An aspartate on one of the strands stood out at this site, flanked in the starting complex by two arginines from the binder. The target was an ArsR family transcriptional regulator from a Candidatus Woesearchaeota archaeon, and the binder was a nanobody. All structures and binding outcomes here were computed, and none came from an assay.

Target: MKIKNIIVEIKPLKDVLKEAAGVMEEIKKGRPVKPKEGLSFGSVESFREFFTPRRIELLKVIKHKQPGSIYKLAKLTNRDFKSVAVDINILEKYGLIDTKKVSVNGGYKIKPVFDCDKLRVDIAM

Starting nanobody: QVQLVESGGGLVQAEGSLRLSCLVSGDIDSGNAMGWYRQAPGKQREFVARIGAGGLTRYADSVRGRFTISKDNSKKTLYLQMGSLQPEDTAVYYCRLSTLGEYWGQGTQVTVSS

Computed backbone of the complex, before any changes:
């Protein structure tokens, strides 16, 4: 069974920017680029500002409870709907989760999806 | 209003390459995650690739290693570089913008002949 991991790197900002520039250069040349399986942060502070305890809890609940809507997710986490929607939008923006429209009587609801097994953090010392 | 306009589709021989583009226009944050989906005749639309604001990518197993997704936020353009194309890749390819729901383009046809 293949484990789906997201690798989070914490390394100097210059190295984060150099990595991004290198990927763009290879794409401009039409070369194959290895898939990026993670996110990079220029500091521990920026990592903590993004991966807050509340957002990590959302990821865990989405994976293990598979709620059918953002409303249900908010109920499961005992949080206000708008607060949860803001966090879901941020997580989706960075590609950590996806959302799906699910048809219901007379409309649709938004189901969050998270399919990774581990979040691994590598800190460059 | 958000509009997604795909381009770059066409007819190509097996083992060939194509590059798809998707231009995003309208009143939306250009940093949103974007992706590609495809629908072959008689089949349901299936996921191909996704890229997030921080560069996190995910690919369907069937295209991993052959397709490369990328995004240029300054041009509001999503790309899909497709290599080693096979007849099974024949489909209408759709651009998707992720924001608490979804926005779709009208699609661009890719046909791979053997």
């Amino acid at each position: 069974m293949k484990i789906k991991n997201i690798i989070v790197e914490i390394k100097p900002l210059k190295d984060v920017l150099k990595e991004a520039a290198g990927v763009m250069e290879e794409i401009k040349k039409g070369r194959p680029v290895k898939p990026k399986e993670g996110l990079s942060f220029g500091s521990v502070e920026s990592f903590r500002e993004f991966f807050t305890p509340r957002r990590i809890e959302l990821l865990k609940v989405i994976k293990h409870k598979q709620p059918g809507s953002i409303y249900k997710l908010a109920k499961l986490t005992n949080r206000d709907f708008k607060s949860v929607a803001v966090d879901i939008n941020i997580l989706e923006k960075y590609g950590l989760i996806d959302t799906k429209k699910v048809s219901v009587n007379g409309g649709y609801k938004i189901k969050p999806v998270f399919d990774c097994d581990k979040l691994r953090v590598d800190i460059a010392m | 209003q958000v509009q997604l306009v795909e381009s770059g589709g066409g007819l190509v021989q097996a083992e060939g390459s194509l590059r798809l583009s998707c231009l995003v226009s309208g009143d939306i944050d250009s940093g949103n995650a974007m992706g590609w989906y495809r629908q072959a005749p008689g089949k349901q639309r299936e996921f191909v690739a996704r890229i997030g604001a921080g560069g996190l990518t995910r690919y369907a197993d069937s295209v991993r290693g052959r397709f490369t997704i990328s995004k240029d936020n300054s041009k509001k353009t999503l790309y899909l570089q497709m290599g080693s194309l096979q007849p099974e890749d024949t489909a209408v390819y759709y651009c998707r913008l992720s924001t608490l729901g979804e926005y779709w383009g009208q699609g661009t046809q890719v046909t791979v002949s053997s």

Numbering runs sequentially along each chain, without an antibody scheme. The aspartate was target Asp98, paired with binder Arg50 and Arg96. Nearby, CDR1 and CDR2 met a target helix ending in Lys93 and Tyr94, and CDR2 also ran along the target loop at Pro35 to Gly38. Each mutant was compared with the working design, the best one up to that point.

## Mutant 1: Gly52→Phe and Thr99→Ala

The predicted outcome of Gly52→Phe in CDR2 with Thr99→Ala in CDR3 was improved engagement of the target. Gly52 had only grazed target Lys93, Tyr94 and Gly95, whereas the phenyl ring rested against all three. Ala99 remained peripheral, just brushing target Glu92. Filling space at the helix end was a plausible benefit, though neither replacement was tested alone. Both entered the working design.

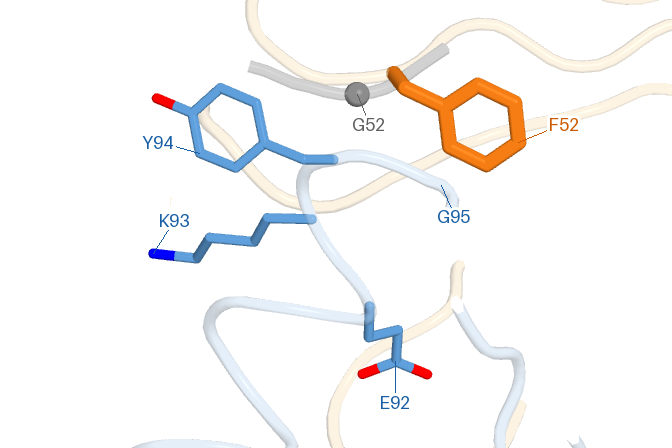
Gly52→Phe beside target Glu92 to Gly95, with the old side chain gray, the new one orange and target residues blue. Here and below, any dashes link polar atoms that lie close in one sampled model; the discussion ignores those that don't recur across predictions.

## Mutant 2: Glu102→Asp

For Glu102→Asp in CDR3, the modelled result was a gain in binding. Glu102 had lain against target Lys100 and hydrogen-bonded to Lys101 through its own backbone. Asp102 accepted a hydrogen bond from the backbone of that Lys101, and binder Ser98 gained one to target Asp98. The shorter acid probably suited the strand edge better, and it was kept.

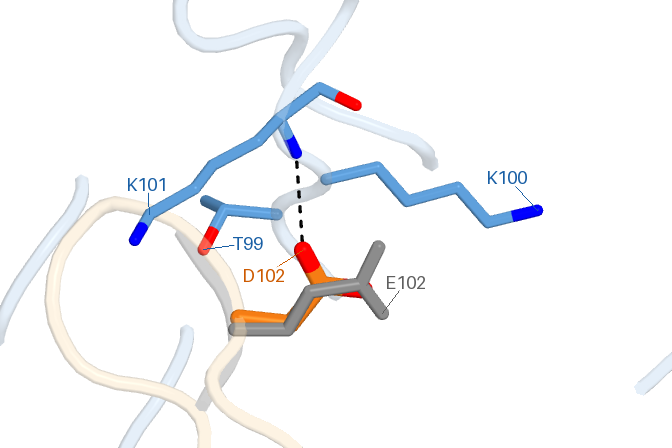
Glu102→Asp beside target Thr99, Lys100 and Lys101.

## Mutant 3: Ala33→Pro and Leu56→Ile

Ala33→Pro in CDR1 with Leu56→Ile in CDR2 gave a tighter predicted binder. Ala33 had scarcely reached target Glu92, while proline nestled against both Glu92 and Lys93. Ile56 retained leucine's contacts with target Glu37 and Gly38 and added hydrophobic Leu39. Either closer fit could have helped, and both replacements were carried forward.

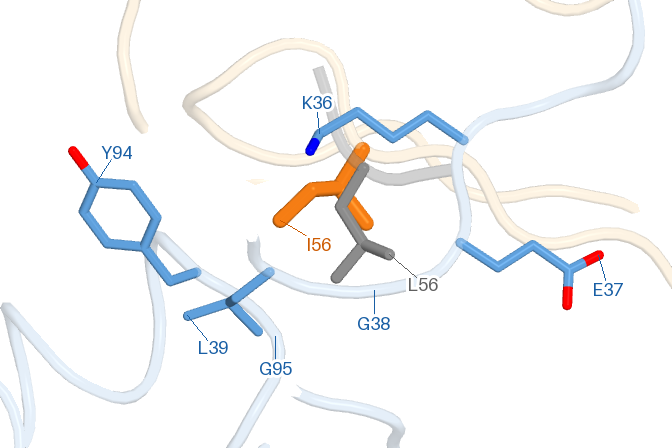
Leu56→Ile near target Lys36 to Leu39, Tyr94 and Gly95.

## Mutant 4: Pro33→Ala and Gly101→Lys

The outcome of Pro33→Ala with Gly101→Lys in CDR3 was a large predicted loss. Proline's packing on the helix disappeared, as did the backbone hydrogen bond from binder Gly101 to target Thr99, and the nanobody shifted. Earlier working designs had accommodated Ala33, which cast suspicion on adding a lysine beside a lysine-rich strand, without isolating it. The working design stayed as it was.

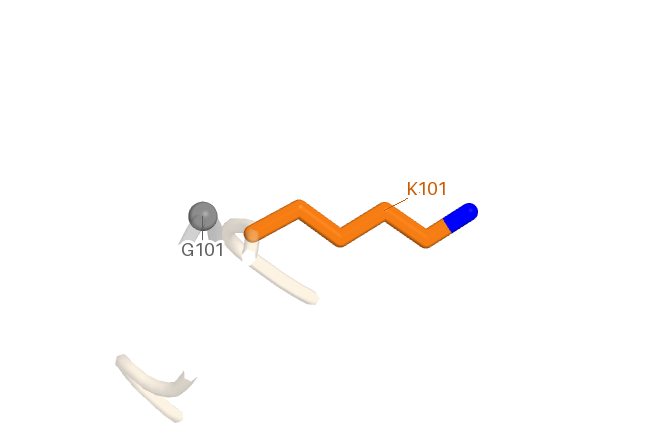
Gly101→Lys in superimposed models, with no target residue near enough to draw.

## Mutant 5: Tyr103→Arg

With Tyr103→Arg in CDR3, computed binding fell far below the working design. The tyrosine had packed against target Lys101, but arginine found no lasting partner. The binder moved, breaking the salt bridge from its Arg96 to target Asp98. An aromatic face likely suited that lysine better than another positive charge, so Tyr103 stayed.

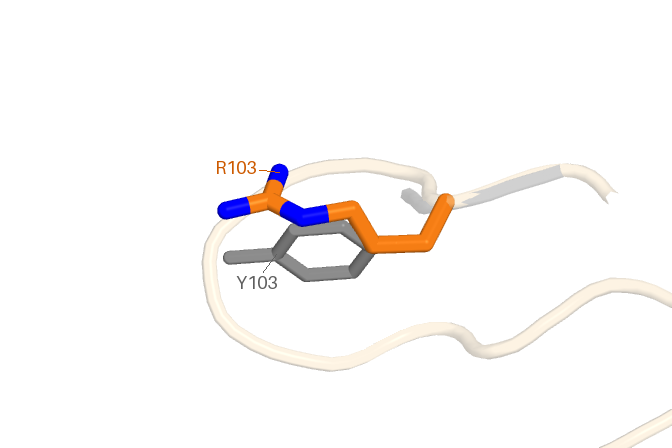
Tyr103→Arg in superimposed models, with no target residue within drawing range.

## Mutant 6: Gly31→Ser

Gly31→Ser in CDR1 was predicted to bind about as tightly as the working design. Where glycine had hardly touched target Lys93, serine packed against it and formed a hydrogen bond. That bond may have been worth little more than the ones to water it displaced. The serine was not adopted.

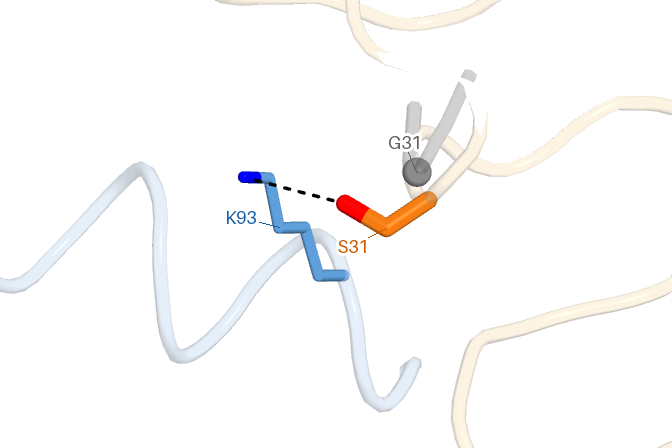
Gly31→Ser beside target Lys93.

## Mutant 7: Phe52→Asn and Arg58→Thr

The predicted effect of Phe52→Asn with Arg58→Thr, both in CDR2, was a severe loss. Phe52 had covered target Tyr94 and Gly95, and Arg58 had hydrogen-bonded to the Gly95 backbone. The mutant could not be placed reliably, so its contacts were unknown. Shortening both side chains presumably left the helix end unsupported, and the pair was dropped.

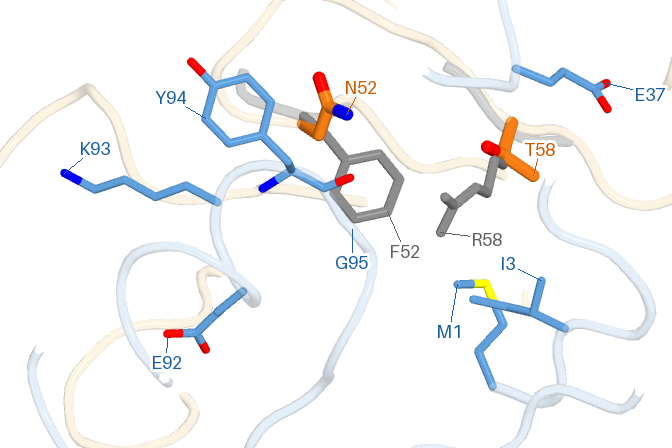
Phe52→Asn and Arg58→Thr overlaid near target Met1, Ile3, Glu37 and Glu92 to Gly95.

## Mutant 8: Asp29→Met and Ser98→Asp

For Asp29→Met in CDR1 with Ser98→Asp in CDR3, the result was much weaker modelled binding. Methionine gave up the salt bridge to target Lys93. Binder Ser98 had touched target Glu92 and hydrogen-bonded to target Asp98, and its replacement put a negative charge close to Glu92. The binding position shifted. Either electrostatic change could have hurt, and neither was kept.

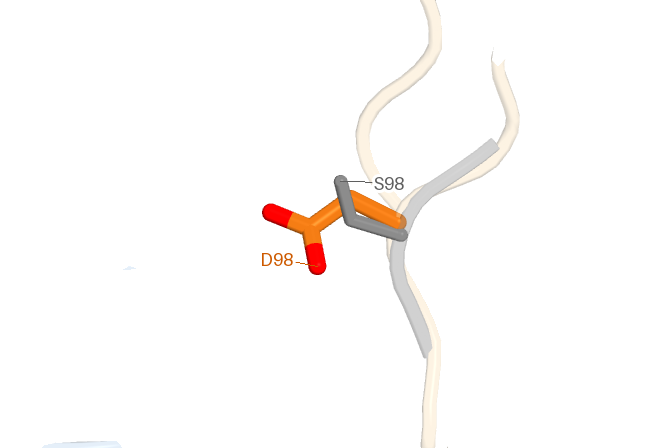
Ser98→Asp in superimposed models, with no target residue close enough to show.

## Mutant 9: Gly54→Asn

Gly54→Asn in CDR2 made a far looser predicted binder. Glycine had only skimmed target Lys36 and Tyr94, and asparagine actually packed on Tyr94, so the contacts did not explain the loss. The loop may have needed a backbone conformation that glycine adopts most easily. Gly54 remained.

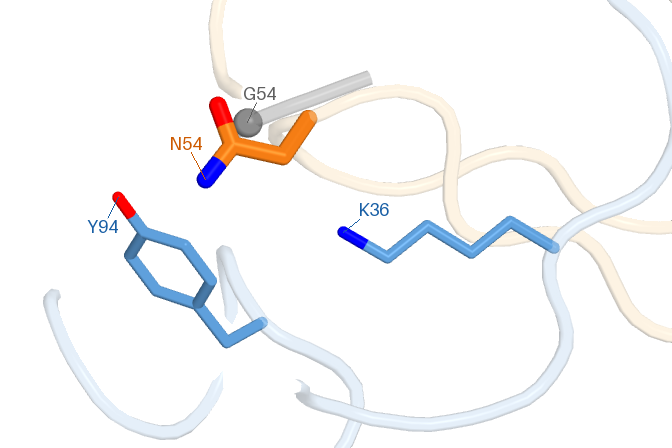
Gly54→Asn near target Lys36 and Tyr94.

## Mutant 10: Asn32→Glu and Ala53→Met

The computed outcome of Asn32→Glu in CDR1 with Ala53→Met in CDR2 was a loss. Asn32 had made only glancing contacts, while Glu32 formed a salt bridge with target Lys93. Met53 preserved alanine's backbone bond to Lys93 and its packing on Lys93 and Tyr94. However, the binder shifted and lost the bridges from its Asp29 to Lys93 and its Arg50 to target Asp98. The new ion pair apparently did not compensate, and both replacements were discarded.

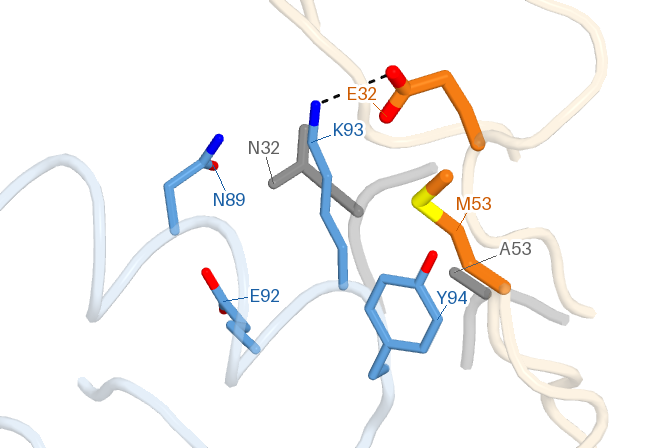
Ala53→Met and Asn32→Glu near target Asn89, Glu92, Lys93 and Tyr94.

## Mutant 11: Arg50→Ile and Gly54→Tyr

Predicted binding for Arg50→Ile with Gly54→Tyr, both in CDR2, dropped far below the working design. No dependable complex emerged. Isoleucine could not replace arginine's salt bridge to target Asp98, and tyrosine added bulk where asparagine had already fared badly. Either might have been enough, and neither was retained.

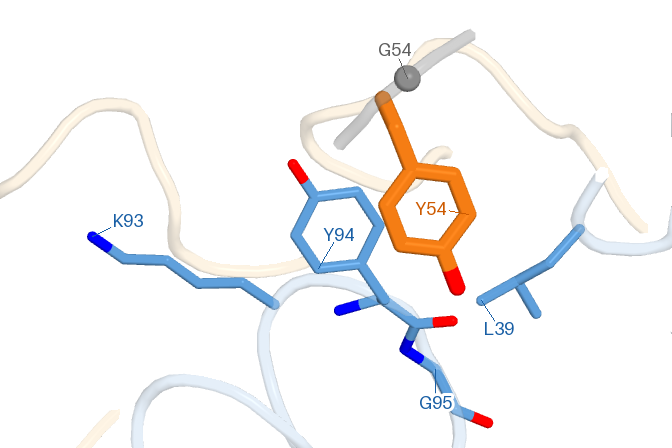
Gly54→Tyr overlaid near target Leu39, Lys93, Tyr94 and Gly95.

## Mutant 12: Arg50→Thr and Arg96→Leu

Arg50→Thr with Arg96→Leu in CDR3 was expected to bind much more loosely. Both arginines had paired with target Asp98, and Arg96 had also hydrogen-bonded to the target Thr99 backbone. The mutant had no convincing placement, plausibly because two neutral residues left the aspartate without a countercharge. The arginines stayed.

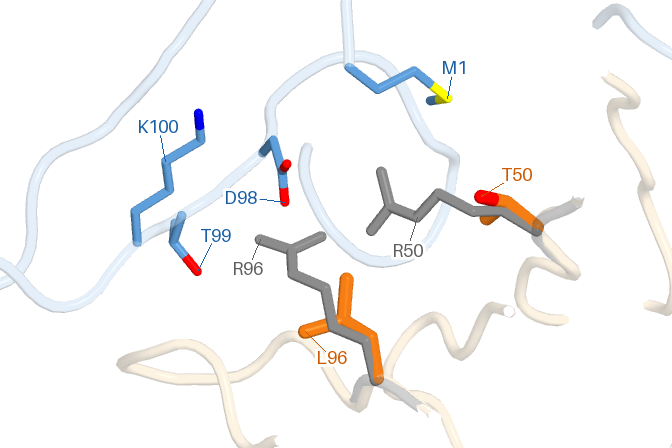
Arg96→Leu and Arg50→Thr overlaid near target Met1, Asp98, Thr99 and Lys100.

## Mutant 13: Phe52→Thr and Arg96→Lys

The outcome of Phe52→Thr with Arg96→Lys was a large loss in predicted engagement. Threonine still touched target Tyr94 and Gly95. Lysine kept the bridge to target Asp98 but missed the Thr99 backbone. Binder Arg50 also lost its salt bridge, and binder Arg58 let go of Gly95. Similar local contacts seemed insufficient to hold the surrounding network together, so the pair was set aside.

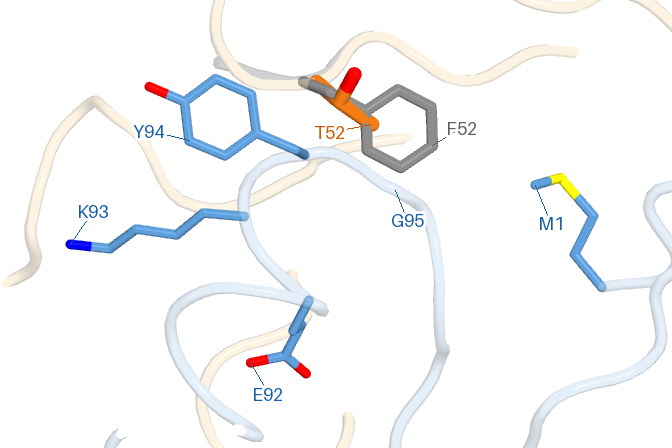
Phe52→Thr near target Met1 and Glu92 to Gly95.

## Mutant 14: Phe52→Trp and Ser98→Pro

For Phe52→Trp with Ser98→Pro, the modelled result was a steep decline. The complex was too uncertain to assign contacts. Tryptophan may have overfilled phenylalanine's space by target Tyr94 and Gly95, while proline removed the hydroxyl available to target Asp98 and constrained CDR3. Their effects could not be separated, and both were dropped.

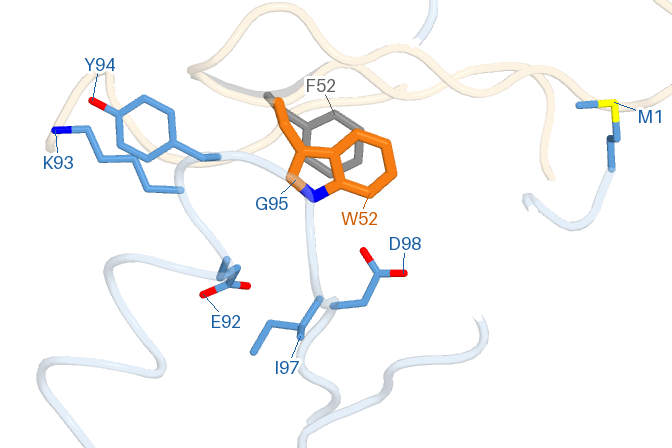
Phe52→Trp near target Met1, Glu92 to Gly95, Ile97 and Asp98.

## Mutant 15: Arg50→Lys

Arg50→Lys alone gave a much looser predicted binder. Despite keeping the charge, lysine lost the salt bridge to target Asp98 and merely brushed target Met1. This suggested that arginine's reach and broad guanidinium group mattered, consistent with the isoleucine and threonine mutants. Arg50 was retained.

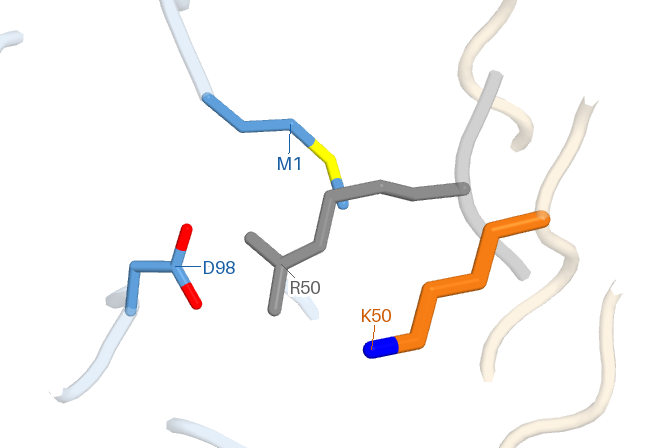
Arg50→Lys near target Met1 and Asp98.

## Mutant 16: Ala53→Ser and Ile56→Leu

The predicted effect of Ala53→Ser with Ile56→Leu was a loss. Serine kept alanine's contacts and added a hydrogen bond to the target Lys93 backbone. Leucine still met target Glu37 and Gly38 but lost Leu39. That matched the earlier gain with isoleucine, although position 56 was never changed alone. The working design was unchanged.

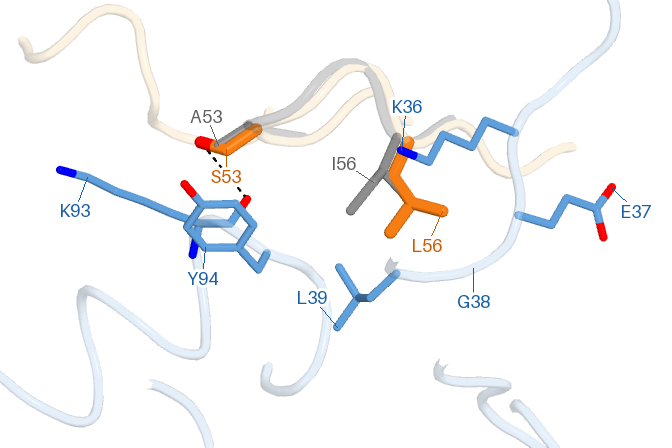
Ile56→Leu and Ala53→Ser near target Lys36 to Leu39, Lys93 and Tyr94.

## Mutant 17: Arg58→Lys

With Arg58→Lys, computed binding was far poorer than in the working design. Lysine kept the hydrogen bond to the target Gly95 backbone, lost the packing there, and formed a salt bridge with target Asp98. The nanobody shifted, and its Arg50 and Arg64 lost their bridges to target Asp98 and Glu37. Lysine may have competed with Arg50 for the aspartate, and it was not adopted.

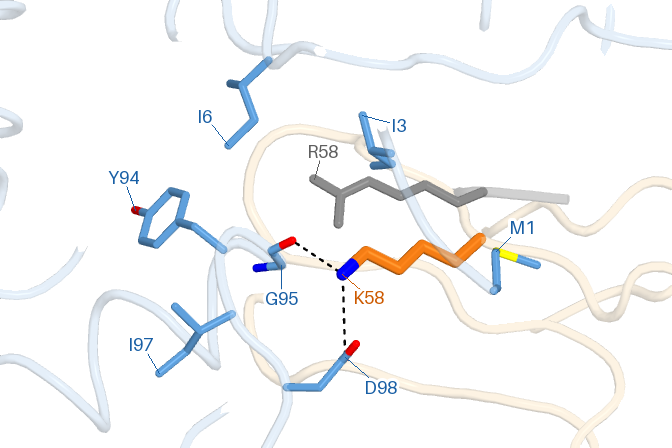
Arg58→Lys near target Met1, Ile3, Ile6, Tyr94, Gly95, Ile97 and Asp98.

## Mutant 18: Pro33→Asp

Pro33→Asp produced a much weaker predicted binder. Proline had fitted against target Glu92 and Lys93, whereas aspartate barely reached them. The binder moved, and both arginine bridges to target Asp98 broke. Lost packing, perhaps compounded by repulsion from Glu92, would fit this result and the alanine variants. Pro33 stayed.

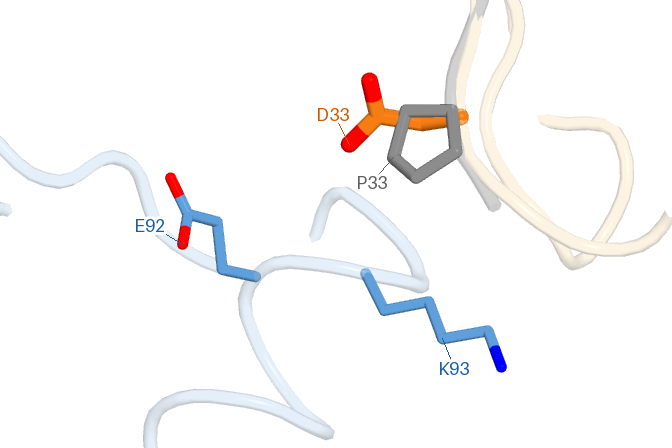
Pro33→Asp in superimposed models beside target Glu92 and Lys93.

## What the predictions favored

The best design overall was mutant 3, carrying Ala33→Pro, Gly52→Phe, Leu56→Ile, Thr99→Ala and Glu102→Asp. It was predicted to bind far better than the start, with a confidently modelled interface.

Final nanobody: QVQLVESGGGLVQAEGSLRLSCLVSGDIDSGNPMGWYRQAPGKQREFVARIFAGGITRYADSVRGRFTISKDNSKKTLYLQMGSLQPEDTAVYYCRLSALGDYWGQGTQVTVSS

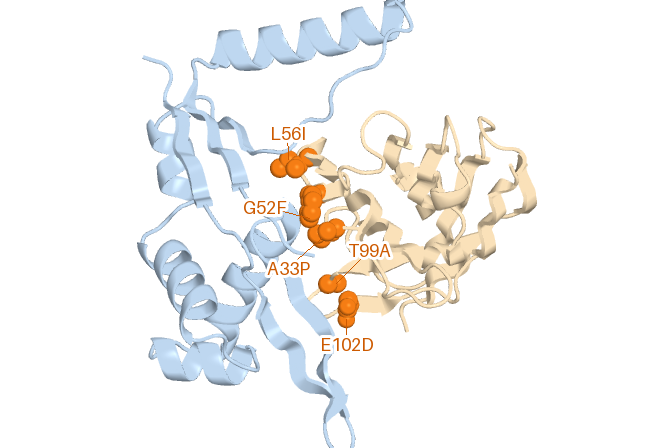
The whole final complex, with the target pale blue, the binder pale orange and side chains differing from the start as orange spheres.

Around target Asp98, the predictions favored arginines at binder positions 50 and 96, with a small, neutral Ser98 alongside. At the target's helix end, they favored Pro33, Phe52 and Ala53 for close packing, Asp29 opposite target Lys93, Arg58 against target Gly95, and glycine at 54. Along the target loop, binder Ile56 reached Leu39 and framework Arg64 paired with Glu37. At the target strand, the preferred CDR3 residues were Gly101, the short acid Asp102 and aromatic Tyr103. Several of these preferences rested only on paired replacements.

The changes to avoid, by these predictions, were lysine in place of the interface arginines, acids close to target Glu92, positive charge facing target Lys100 and Lys101, and larger residues at binder position 54. An extra hydrogen bond or salt bridge was not enough in itself, especially when it came at the cost of the arginine pair around target Asp98.